Designing a minibinder against a TraR/DksA family regulator

The target is a TraR/DksA family transcriptional regulator from the unclassified Parcubacteria group.

Target sequence: MITIEQKKELKSKLEQELIALEKELDSFTKEIQTTPGGHESYVENSEEISQEDQAQVSEEYGRRKALEAVLEKRLEEIQTAIAGINSKKYGLCSRCSTPIPIERLLINPAAATCIQCAK

Starting binder: SKIKELVDKIKDEHADEIKKEVKEFVEGKKSAKSLRRALKRILFIALGDAVEEISDLSDDEQDKFLAEAMDALKDYVDELVEYLKKKLASQ

The two are predicted to dock like this:
Amino acid sequence: MITIEQKKELKSKLEQELIALEKELDSFTKEIQTTPGGHESYVENSEEISQEDQAQVSEEYGRRKALEAVLEKRLEEIQTAIAGINSKKYGLCSRCSTPIPIERLLINPAAATCIQCAK
Amino acid sequence: SKIKELVDKIKDEHADEIKKEVKEFVEGKKSAKSLRRALKRILFIALGDAVEEISDLSDDEQDKFLAEAMDALKDYVDELVEYLKKKLASQ
Repeated sequence: MITIEQKKELKSKLEQELIALEKELDSFTKEIQTTPGGHESYVENSEEISQEDQAQVSEEYGRRKALEAVLEKRLEEIQTAIAGINSKKYGLCSRCSTPIPIERLLINPAAATCIQCAK
Repeated sequence: SKIKELVDKIKDEHADEIKKEVKEFVEGKKSAKSLRRALKRILFIALGDAVEEISDLSDDEQDKFLAEAMDALKDYVDELVEYLKKKLASQ
């Protein structure tokens, strides 16, 4: 059973991580826009860059966009946990409804599954 | 409605934070995408503090509720953006 003090700690951890992820995503989004493979930089430099260099720039853009998507997914997981922090279902596995161990929640307050259902 | 109640709660309890975020956006210090992220944070925090639980809604119903709440919040923010632009232009 999650105590009131533990729930306050978990909520604080979620809010701190949410703010940190927003800051990282804001900085990362700005980096993509100014990267040679970014939206505006491609137009300016593509004609003077070798075909091999253009391929590297396009791949870096794709890799950065994929990383941004991973961070946005984590952000969504944290948002869902914050919205549900005071729910009767918080801390219960979404697949089997057993309590998620407090040690797992202290490490990852956004955990939605127990260790077995997470595999 | 529950959406109106949620948005009114946000206006009452998070107004200073919203004004700060919108001011940074109007001043060019924050992108539109960054402003949207901040508004979503405020919305989800307010949902977590809500008196009534929305966890009993289906996933589809929750998604619709969240989209409508964001739209209503955006309307409020758009009015604030215009107000702050006029205030800054008059100085």

All structures and binding outcomes described here were computed rather than measured.

The first design was Phe44Leu/Ile45Arg. On the binder's second helix, Phe44 rested against target Gln79 and Ala83, while Ile45 grazed Glu15 and Ile82. Predicted binding was greatly diminished, and the starting binder remained the baseline. No reliable complex emerged, so new contacts could not be read. A long, charged arginine may have fitted poorly beside Ile82, but the edits were not separated.

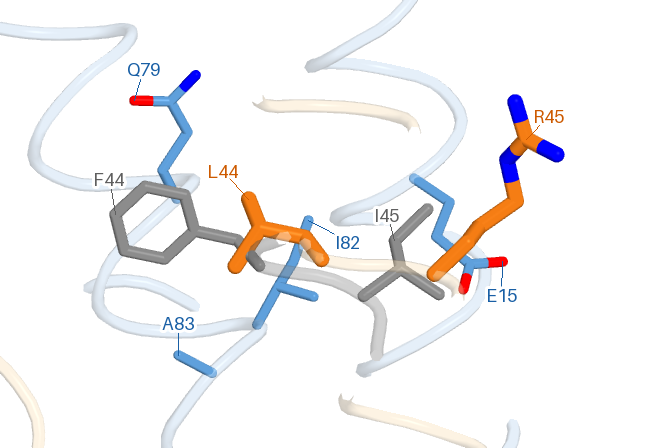
Phe44Leu/Ile45Arg near target Glu15, Gln79, Ile82 and Ala83, with old side chains gray, new ones orange and target residues blue. Here and below, any dashes link polar atoms that lie close in one sampled model; the text follows the consensus of the predictions, so the two can differ.

In Ser34Ala/Leu66Ile, the second-helix serine had hydrogen-bonded to target Asp26, and the third-helix leucine had made no lasting target contact. The verdict was improved predicted binding, and this became the baseline. Ala34 lay against Asp26, while Ile66 still lacked a steady contact. Binder Lys33 lost a salt bridge to Glu72 but also escaped the like charge of target Lys65. Alanine favors helices more than serine does, which may have helped.

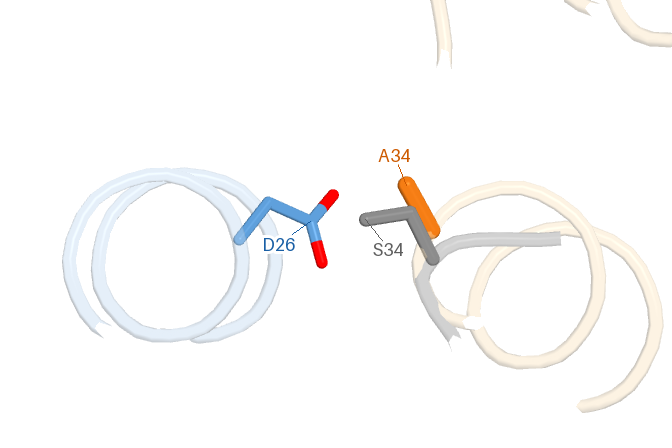
Ser34Ala beside target Asp26.

Lys40Ala/Asp49Gly changed two second-helix residues: Lys40 had leaned on target Gln79, and Asp49 had formed a salt bridge with Lys11. Introducing the pair lowered predicted affinity, so the baseline stood. Ala40 only brushed Gln79, and Gly49 only brushed Asn86. The missing charge pair was a plausible cause, along with glycine's tendency to loosen a helix.

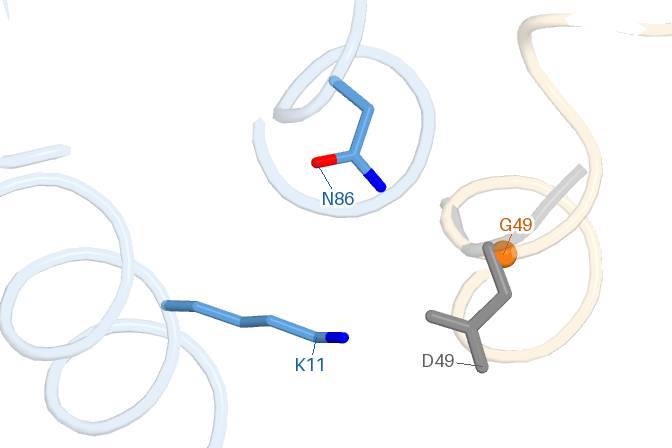
Asp49Gly with target Lys11 and Asn86.

Ala34Val/Phe44Trp enlarged the side chains facing target Asp26 and the Gln79–Ala83 patch, respectively. This binder was predicted to bind more weakly than the baseline and was set aside. Both residues kept their partners, but the binder shifted. Its Ala38 backbone gained a hydrogen bond to Glu22, while Arg37 lost its salt bridge to Glu72 and Asp49 approached the like charge of Glu15. The added bulk probably displaced the helix.

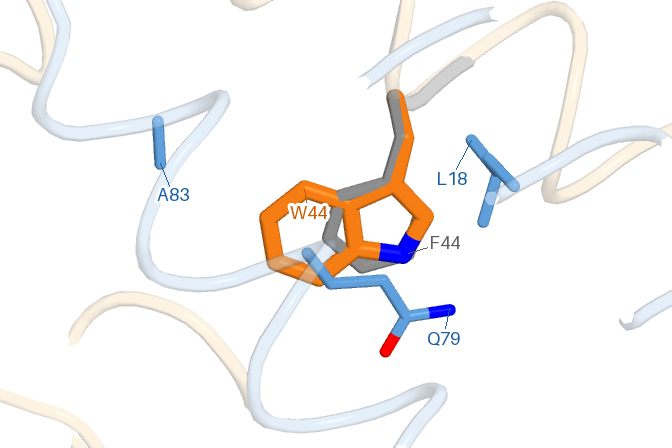
Phe44Trp near target Leu18, Gln79 and Ala83, with the old binder laid onto the new pose.

Next came Lys33Tyr/Asp49Ser. Binder Lys33, early in the second helix, had grazed target Thr29, and Asp49 had paired with Lys11. If tested, this design would be expected to fall far behind the baseline, and it was dropped. Tyr33 settled against Thr29, but Ser49 made only glancing contact with Lys11 and Asn86. A neutral serine cannot replace a salt bridge, which may explain part of the loss.

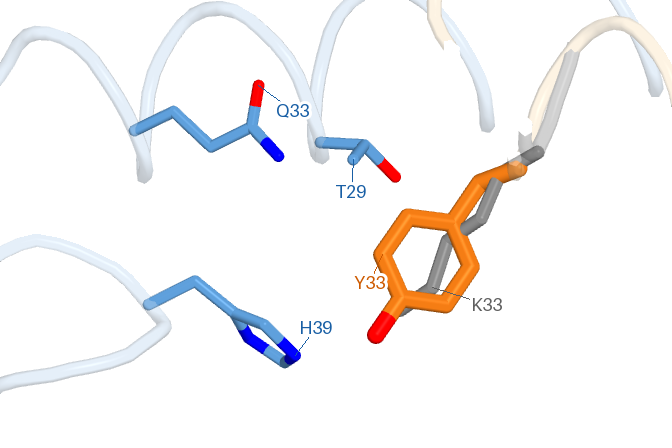
Lys33Tyr among target Thr29, Gln33 and His39.

Ala34Ser/Phe65Leu restored the serine where alanine had touched target Asp26, and shrank a third-helix residue with no steady target contact. Modelled binding was diminished, and the baseline stayed. Ser34 regained its hydrogen bond to Asp26, and Leu65 remained off the interface. An exposed hydrogen bond competes with water and may be worth little, although losing the phenylalanine could also have disturbed the binder's own packing.

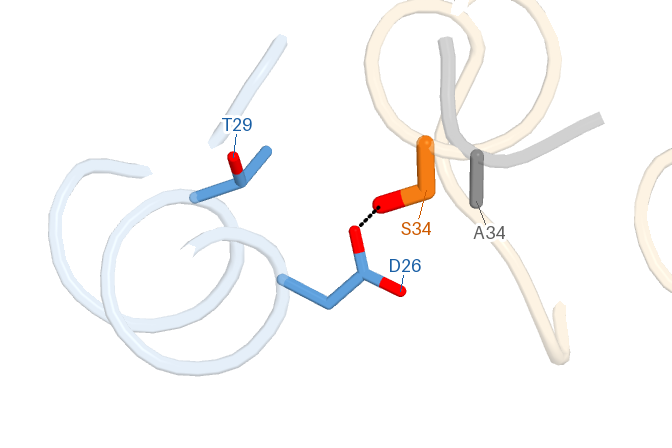
Ala34Ser with target Asp26 and Thr29.

Lys40Glu/Leu47Phe altered the second helix where Lys40 met target Gln79 and Leu47 met Ala83. The computed verdict was improved binding, and both edits joined the baseline. Glu40 made only light contact with Gln79, while Phe47 lay on Ala83. A broad ring may cover the small alanine better than leucine does, and the charge reversal may also have contributed.

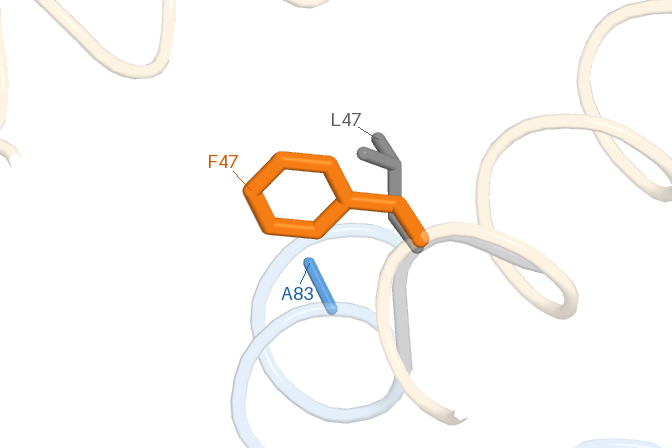
Leu47Phe against target Ala83.

In Phe44Leu/Ile45Leu, binder Phe44 had contacted target Gln79 and Ala83, and Ile45 by now sat against Glu15 and Ile82. Introducing the leucines lowered predicted affinity, and they were not kept. Leu44 additionally reached Ile82 and Leu45 reached Lys11, while binder Ser31 found Asp26 and Thr29. However, the binder moved, Arg37 lost its salt bridge to Asp26, and Phe47 left Ala83. Side-chain shape here seemed to set how the whole helix lay.

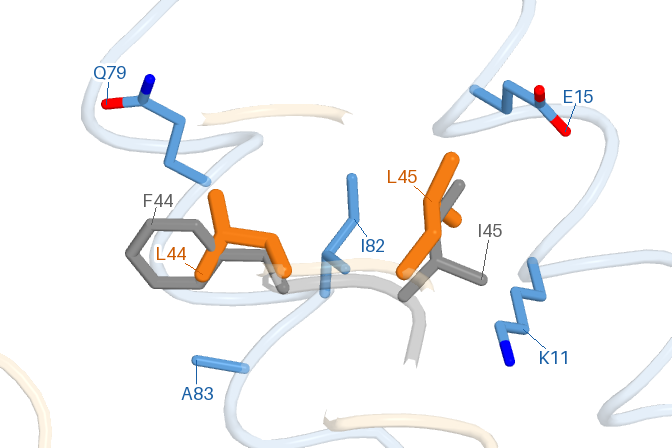
Phe44Leu/Ile45Leu with target Lys11, Glu15, Gln79, Ile82 and Ala83.

Ile45His/Val51Tyr put rings on the second helix, where Ile45 had touched target Glu15 and Ile82, and Val51 had touched Asn86 and Ser87. This binder was predicted to bind more weakly, leaving the baseline unchanged. Tyr51 kept the valine's partners, while His45 hydrogen-bonded to Glu15 but left Ile82. The backbone of binder Lys29 gained a hydrogen bond to target Lys30, and Arg37 lost its salt bridge to Asp26. The new polar contacts apparently did not repay these losses.

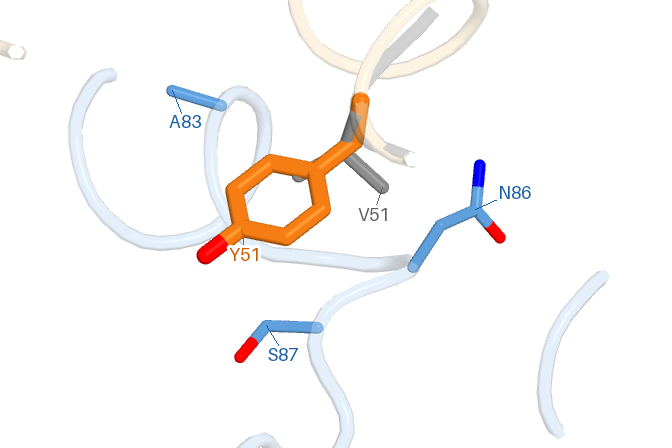
Val51Tyr near target Ala83, Asn86 and Ser87.

Glu53Lys/Val81Ile changed residues in the binder's second and third helices, neither then in steady contact with the target. In a test, it would be expected to come out about level with the baseline, which was retained. The pose shifted, but neither new side chain engaged the target, consistent with the small effect.

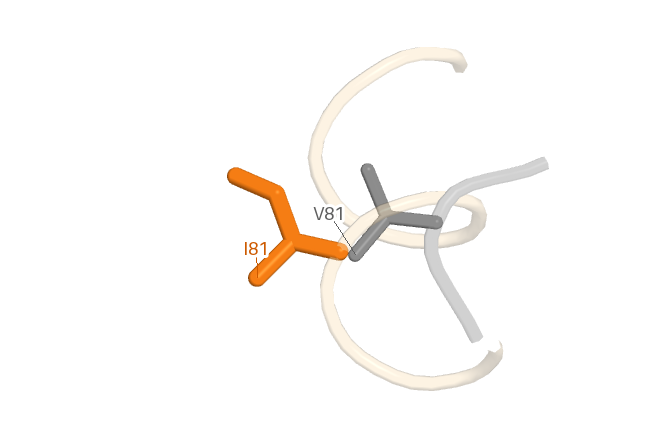
Val81Ile, with no target residue close enough to be drawn.

Arg37Trp/Phe44Ile came next. On the second helix, Arg37 had lain along target Glu22 and Leu25 and paired with Asp26, while Phe44 had covered Gln79 and Ala83. Predicted binding was diminished, and the design was discarded. Trp37 contacted Glu22, Leu25 and Leu75 but could form no salt bridge, and Ile44 added Ile82. Binder Ser31 gained hydrogen bonds to Asp26 and Lys33 paired with Glu72, but Ile45 left Ile82 and Val51 left Asn86. Extra nonpolar surface was probably a poor substitute for positive charge in this acidic region.

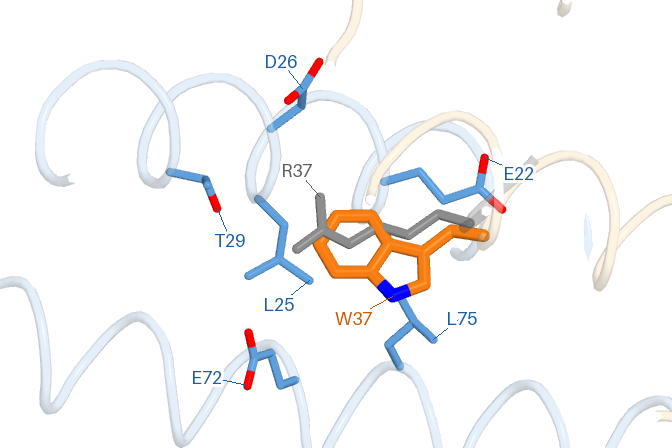
Arg37Trp among target Glu22, Leu25, Asp26, Thr29, Glu72 and Leu75.

Ser31Gly/Lys74Arg edited the loop before the binder's second helix and a site on its third, neither of which had a steady target contact. The verdict was improved predicted binding, giving a new baseline. Gly31 grazed target Gln33, and Arg74 hydrogen-bonded to Gln79. Elsewhere, binder Arg37 reached Leu75, Glu52 reached Asn86 and the Ser55 backbone bonded to Lys88, though Phe44 left Ala83. Arginine's broad hydrogen-bonding tip may have helped anchor the third helix, and glycine may have eased the loop.

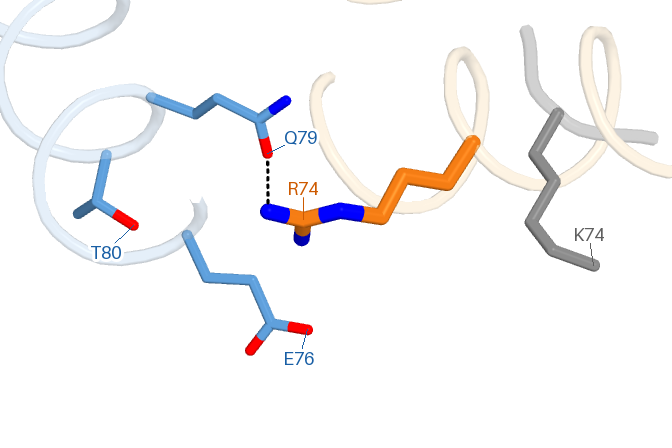
Lys74Arg near target Glu76, Gln79 and Thr80, with the old binder laid onto the new pose.

Asp59Ala/Ser90Ala changed opposite ends of the third helix. Asp59 had rested on target Lys88 and Lys89, while Ser90 had no lasting contact. Introducing these edits sharply lowered predicted affinity, and the baseline held. Neither alanine engaged the target steadily. Binder Leu57 and Gln62 lost their hydrogen bonds to Lys88, and Asp60 lost its salt bridge to Lys89. Release of this target loop probably mattered, but the contacts did not show which edit caused it.

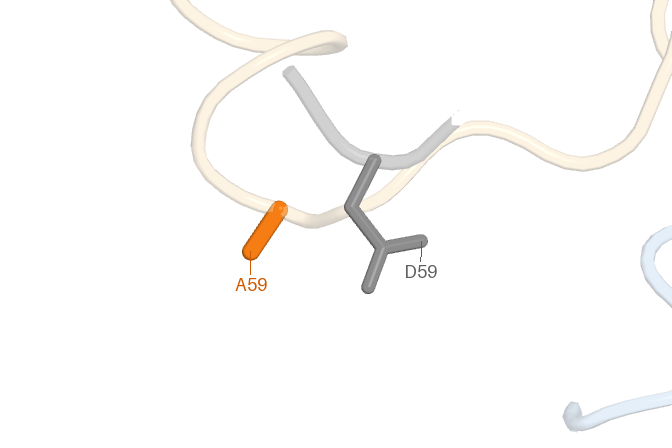
Asp59Ala, with the old binder laid onto the new pose and no target residue close enough to be drawn.

In Arg37Ala/Glu52Arg, binder Arg37 had touched target Glu22, Leu25 and Leu75, paired with Asp26 and Glu72, and hydrogen-bonded to Thr29. Glu52, further along the same helix, had touched Asn86. This binder was predicted to bind far more weakly than the baseline and was not kept. No dependable pose was found. Alanine offers neither arginine's reach nor its charge, a likely cause, though Arg52 may have added to the loss.

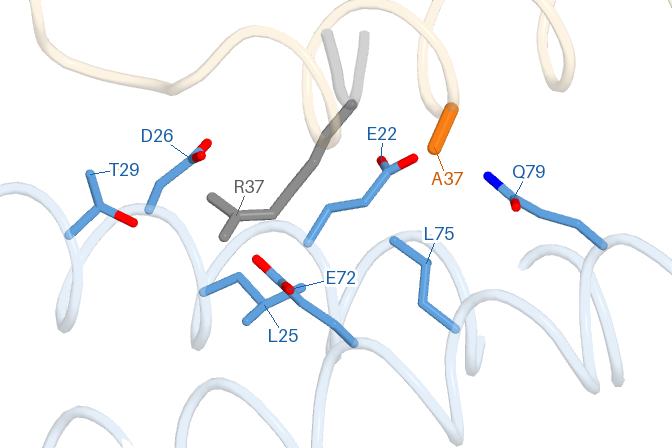
Arg37Ala with target Glu22, Leu25, Asp26, Thr29, Glu72, Leu75 and Gln79.

Val22Ala/Asp59Ala combined a first-helix site lacking steady target contact with the aspartate that rested on target Lys88 and Lys89. If tested, it would be expected to come out ahead of the baseline, and it took over that role. Ala22 stayed off the interface, and this time Ala59 lay against both lysines. Binder Gln62 gained packing on Lys88, while Asp63 lost packing on Lys89. Asp59Ala had now given opposite outcomes with different partners, so the aspartate seemed dispensable, but the contacts did not explain the difference.

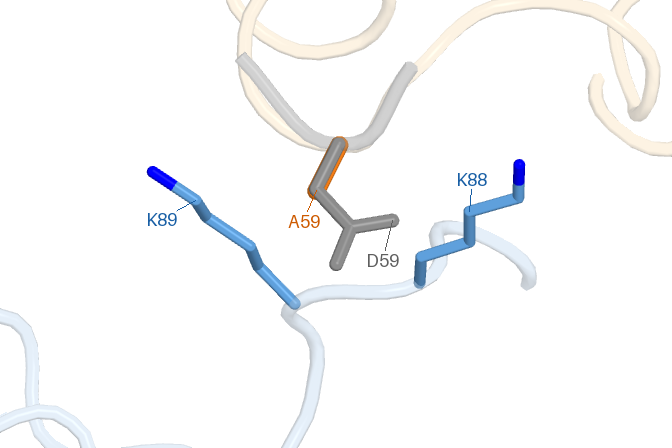
Asp59Ala against target Lys88 and Lys89.

Arg37Leu/Arg74Glu replaced two binder arginines. Arg37 had contacted target Glu22, Leu25 and Leu75 and paired with Asp26 and Glu72, while Arg74 had hydrogen-bonded to Gln79. Predicted binding was greatly diminished, and the baseline remained. The complex could not be modelled with confidence. Removing positive charge and adding negative charge opposite an acidic surface probably worked against binding.

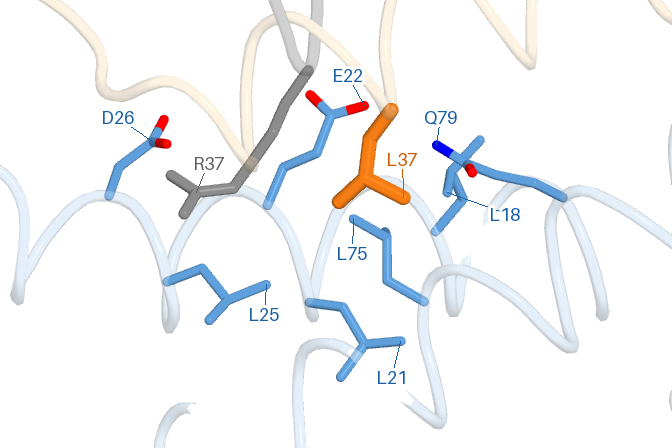
Arg37Leu near target Leu18, Leu21, Glu22, Leu25, Asp26, Leu75 and Gln79, with the variant laid onto the earlier design's pose.

Lys33Ser/Ala34Ser altered the start of the second helix. Binder Lys33 now touched target Glu31, bonded to it through the backbone, and paired with Glu68 despite lying near Lys65, while Ala34 grazed Asp26. The computed verdict was much reduced binding, so neither edit was kept. Ser34 hydrogen-bonded to Asp26, but Ser33 held no steady contact. The binder shifted: Phe44 regained Ala83, but Arg37 left Glu22, and Ser55 and Leu57 released Lys88. Losing the lysine's anchor may have unsettled even the far end of the interface.

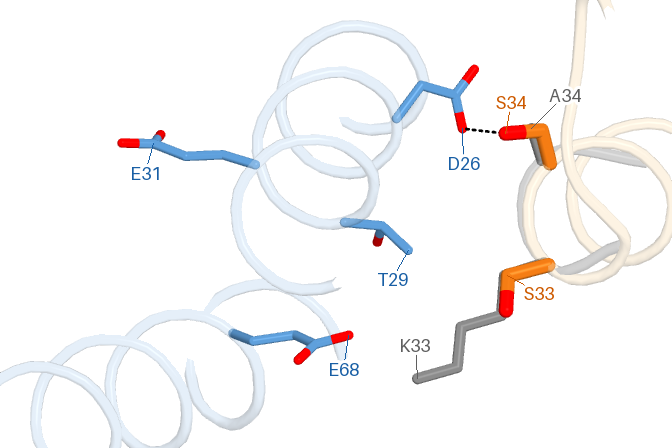
Lys33Ser/Ala34Ser with target Asp26, Thr29, Glu31 and Glu68.

In Phe47Asp/Asp49Lys, binder Phe47 had covered target Ala83, and Asp49 had paired with Lys11. Introducing these edits sharply lowered predicted affinity, and the baseline stood. Asp47 scarcely reached Ala83, and Lys49 only brushed Lys11 and Asn86. The likely problems were a charge on a nonpolar spot and a lysine facing another lysine.

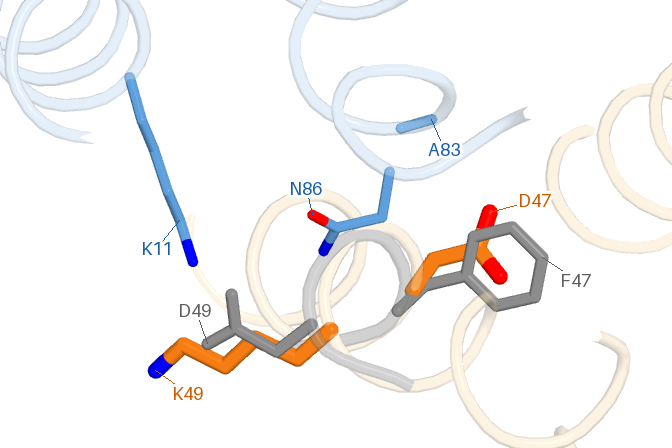
Phe47Asp/Asp49Lys with target Lys11, Ala83 and Asn86.

The best design overall was the baseline reached with Val22Ala/Asp59Ala, carrying Val22Ala/Ser31Gly/Ser34Ala/Lys40Glu/Leu47Phe/Asp59Ala/Leu66Ile/Lys74Arg relative to the start. It was predicted to bind far better than the starting binder, with a confidently modelled interface.

Final binder: SKIKELVDKIKDEHADEIKKEAKEFVEGKKGAKALRRALERILFIAFGDAVEEISDLSADEQDKFIAEAMDALRDYVDELVEYLKKKLASQ

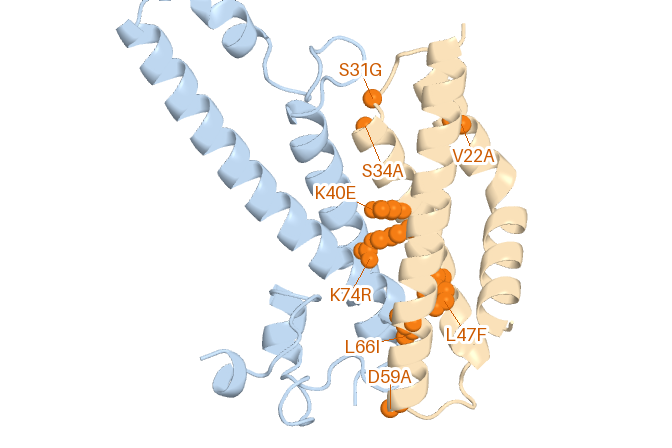
The whole final complex, with the target pale blue, the binder pale orange and side chains that differ from the start as orange spheres.

Because edits came in pairs, the lessons for single positions remain inferences. The predictions favor a second helix whose charges complement the target. Binder Arg37 lay across Glu22, Leu25 and Leu75 and paired with Asp26 and Glu72, and every design replacing it fared worse. Lys33 paired with Glu68, and the unedited Arg41 touched Leu18 and paired with Glu22. Further along, the preferred charge reversed, with Asp49 facing target Lys11.

Around the middle of the interface, the predictions favor nonpolar side chains of particular shapes: Phe44 on target Gln79, Ile45 on Glu15 and Ile82, and Phe47 on Ala83, with a small alanine at binder position 34. In the final model, the third helix added Ile66 and Met70 against Ala83, while Glu40 and Arg74 hydrogen-bonded to Gln79. The target's loop was held by binder Gly48, Val51 and Glu52 at Asn86, by the Ser55 and Leu57 backbones, Ala59 and Gln62 at Lys88, and by acidic Asp60 and Asp63 at Lys89.

The predictions argue against removing the charges at binder positions 33, 37 and 49, reshaping Phe44 or Ile45, placing a charge against target Ala83, or accepting a new local contact at the cost of established ones elsewhere.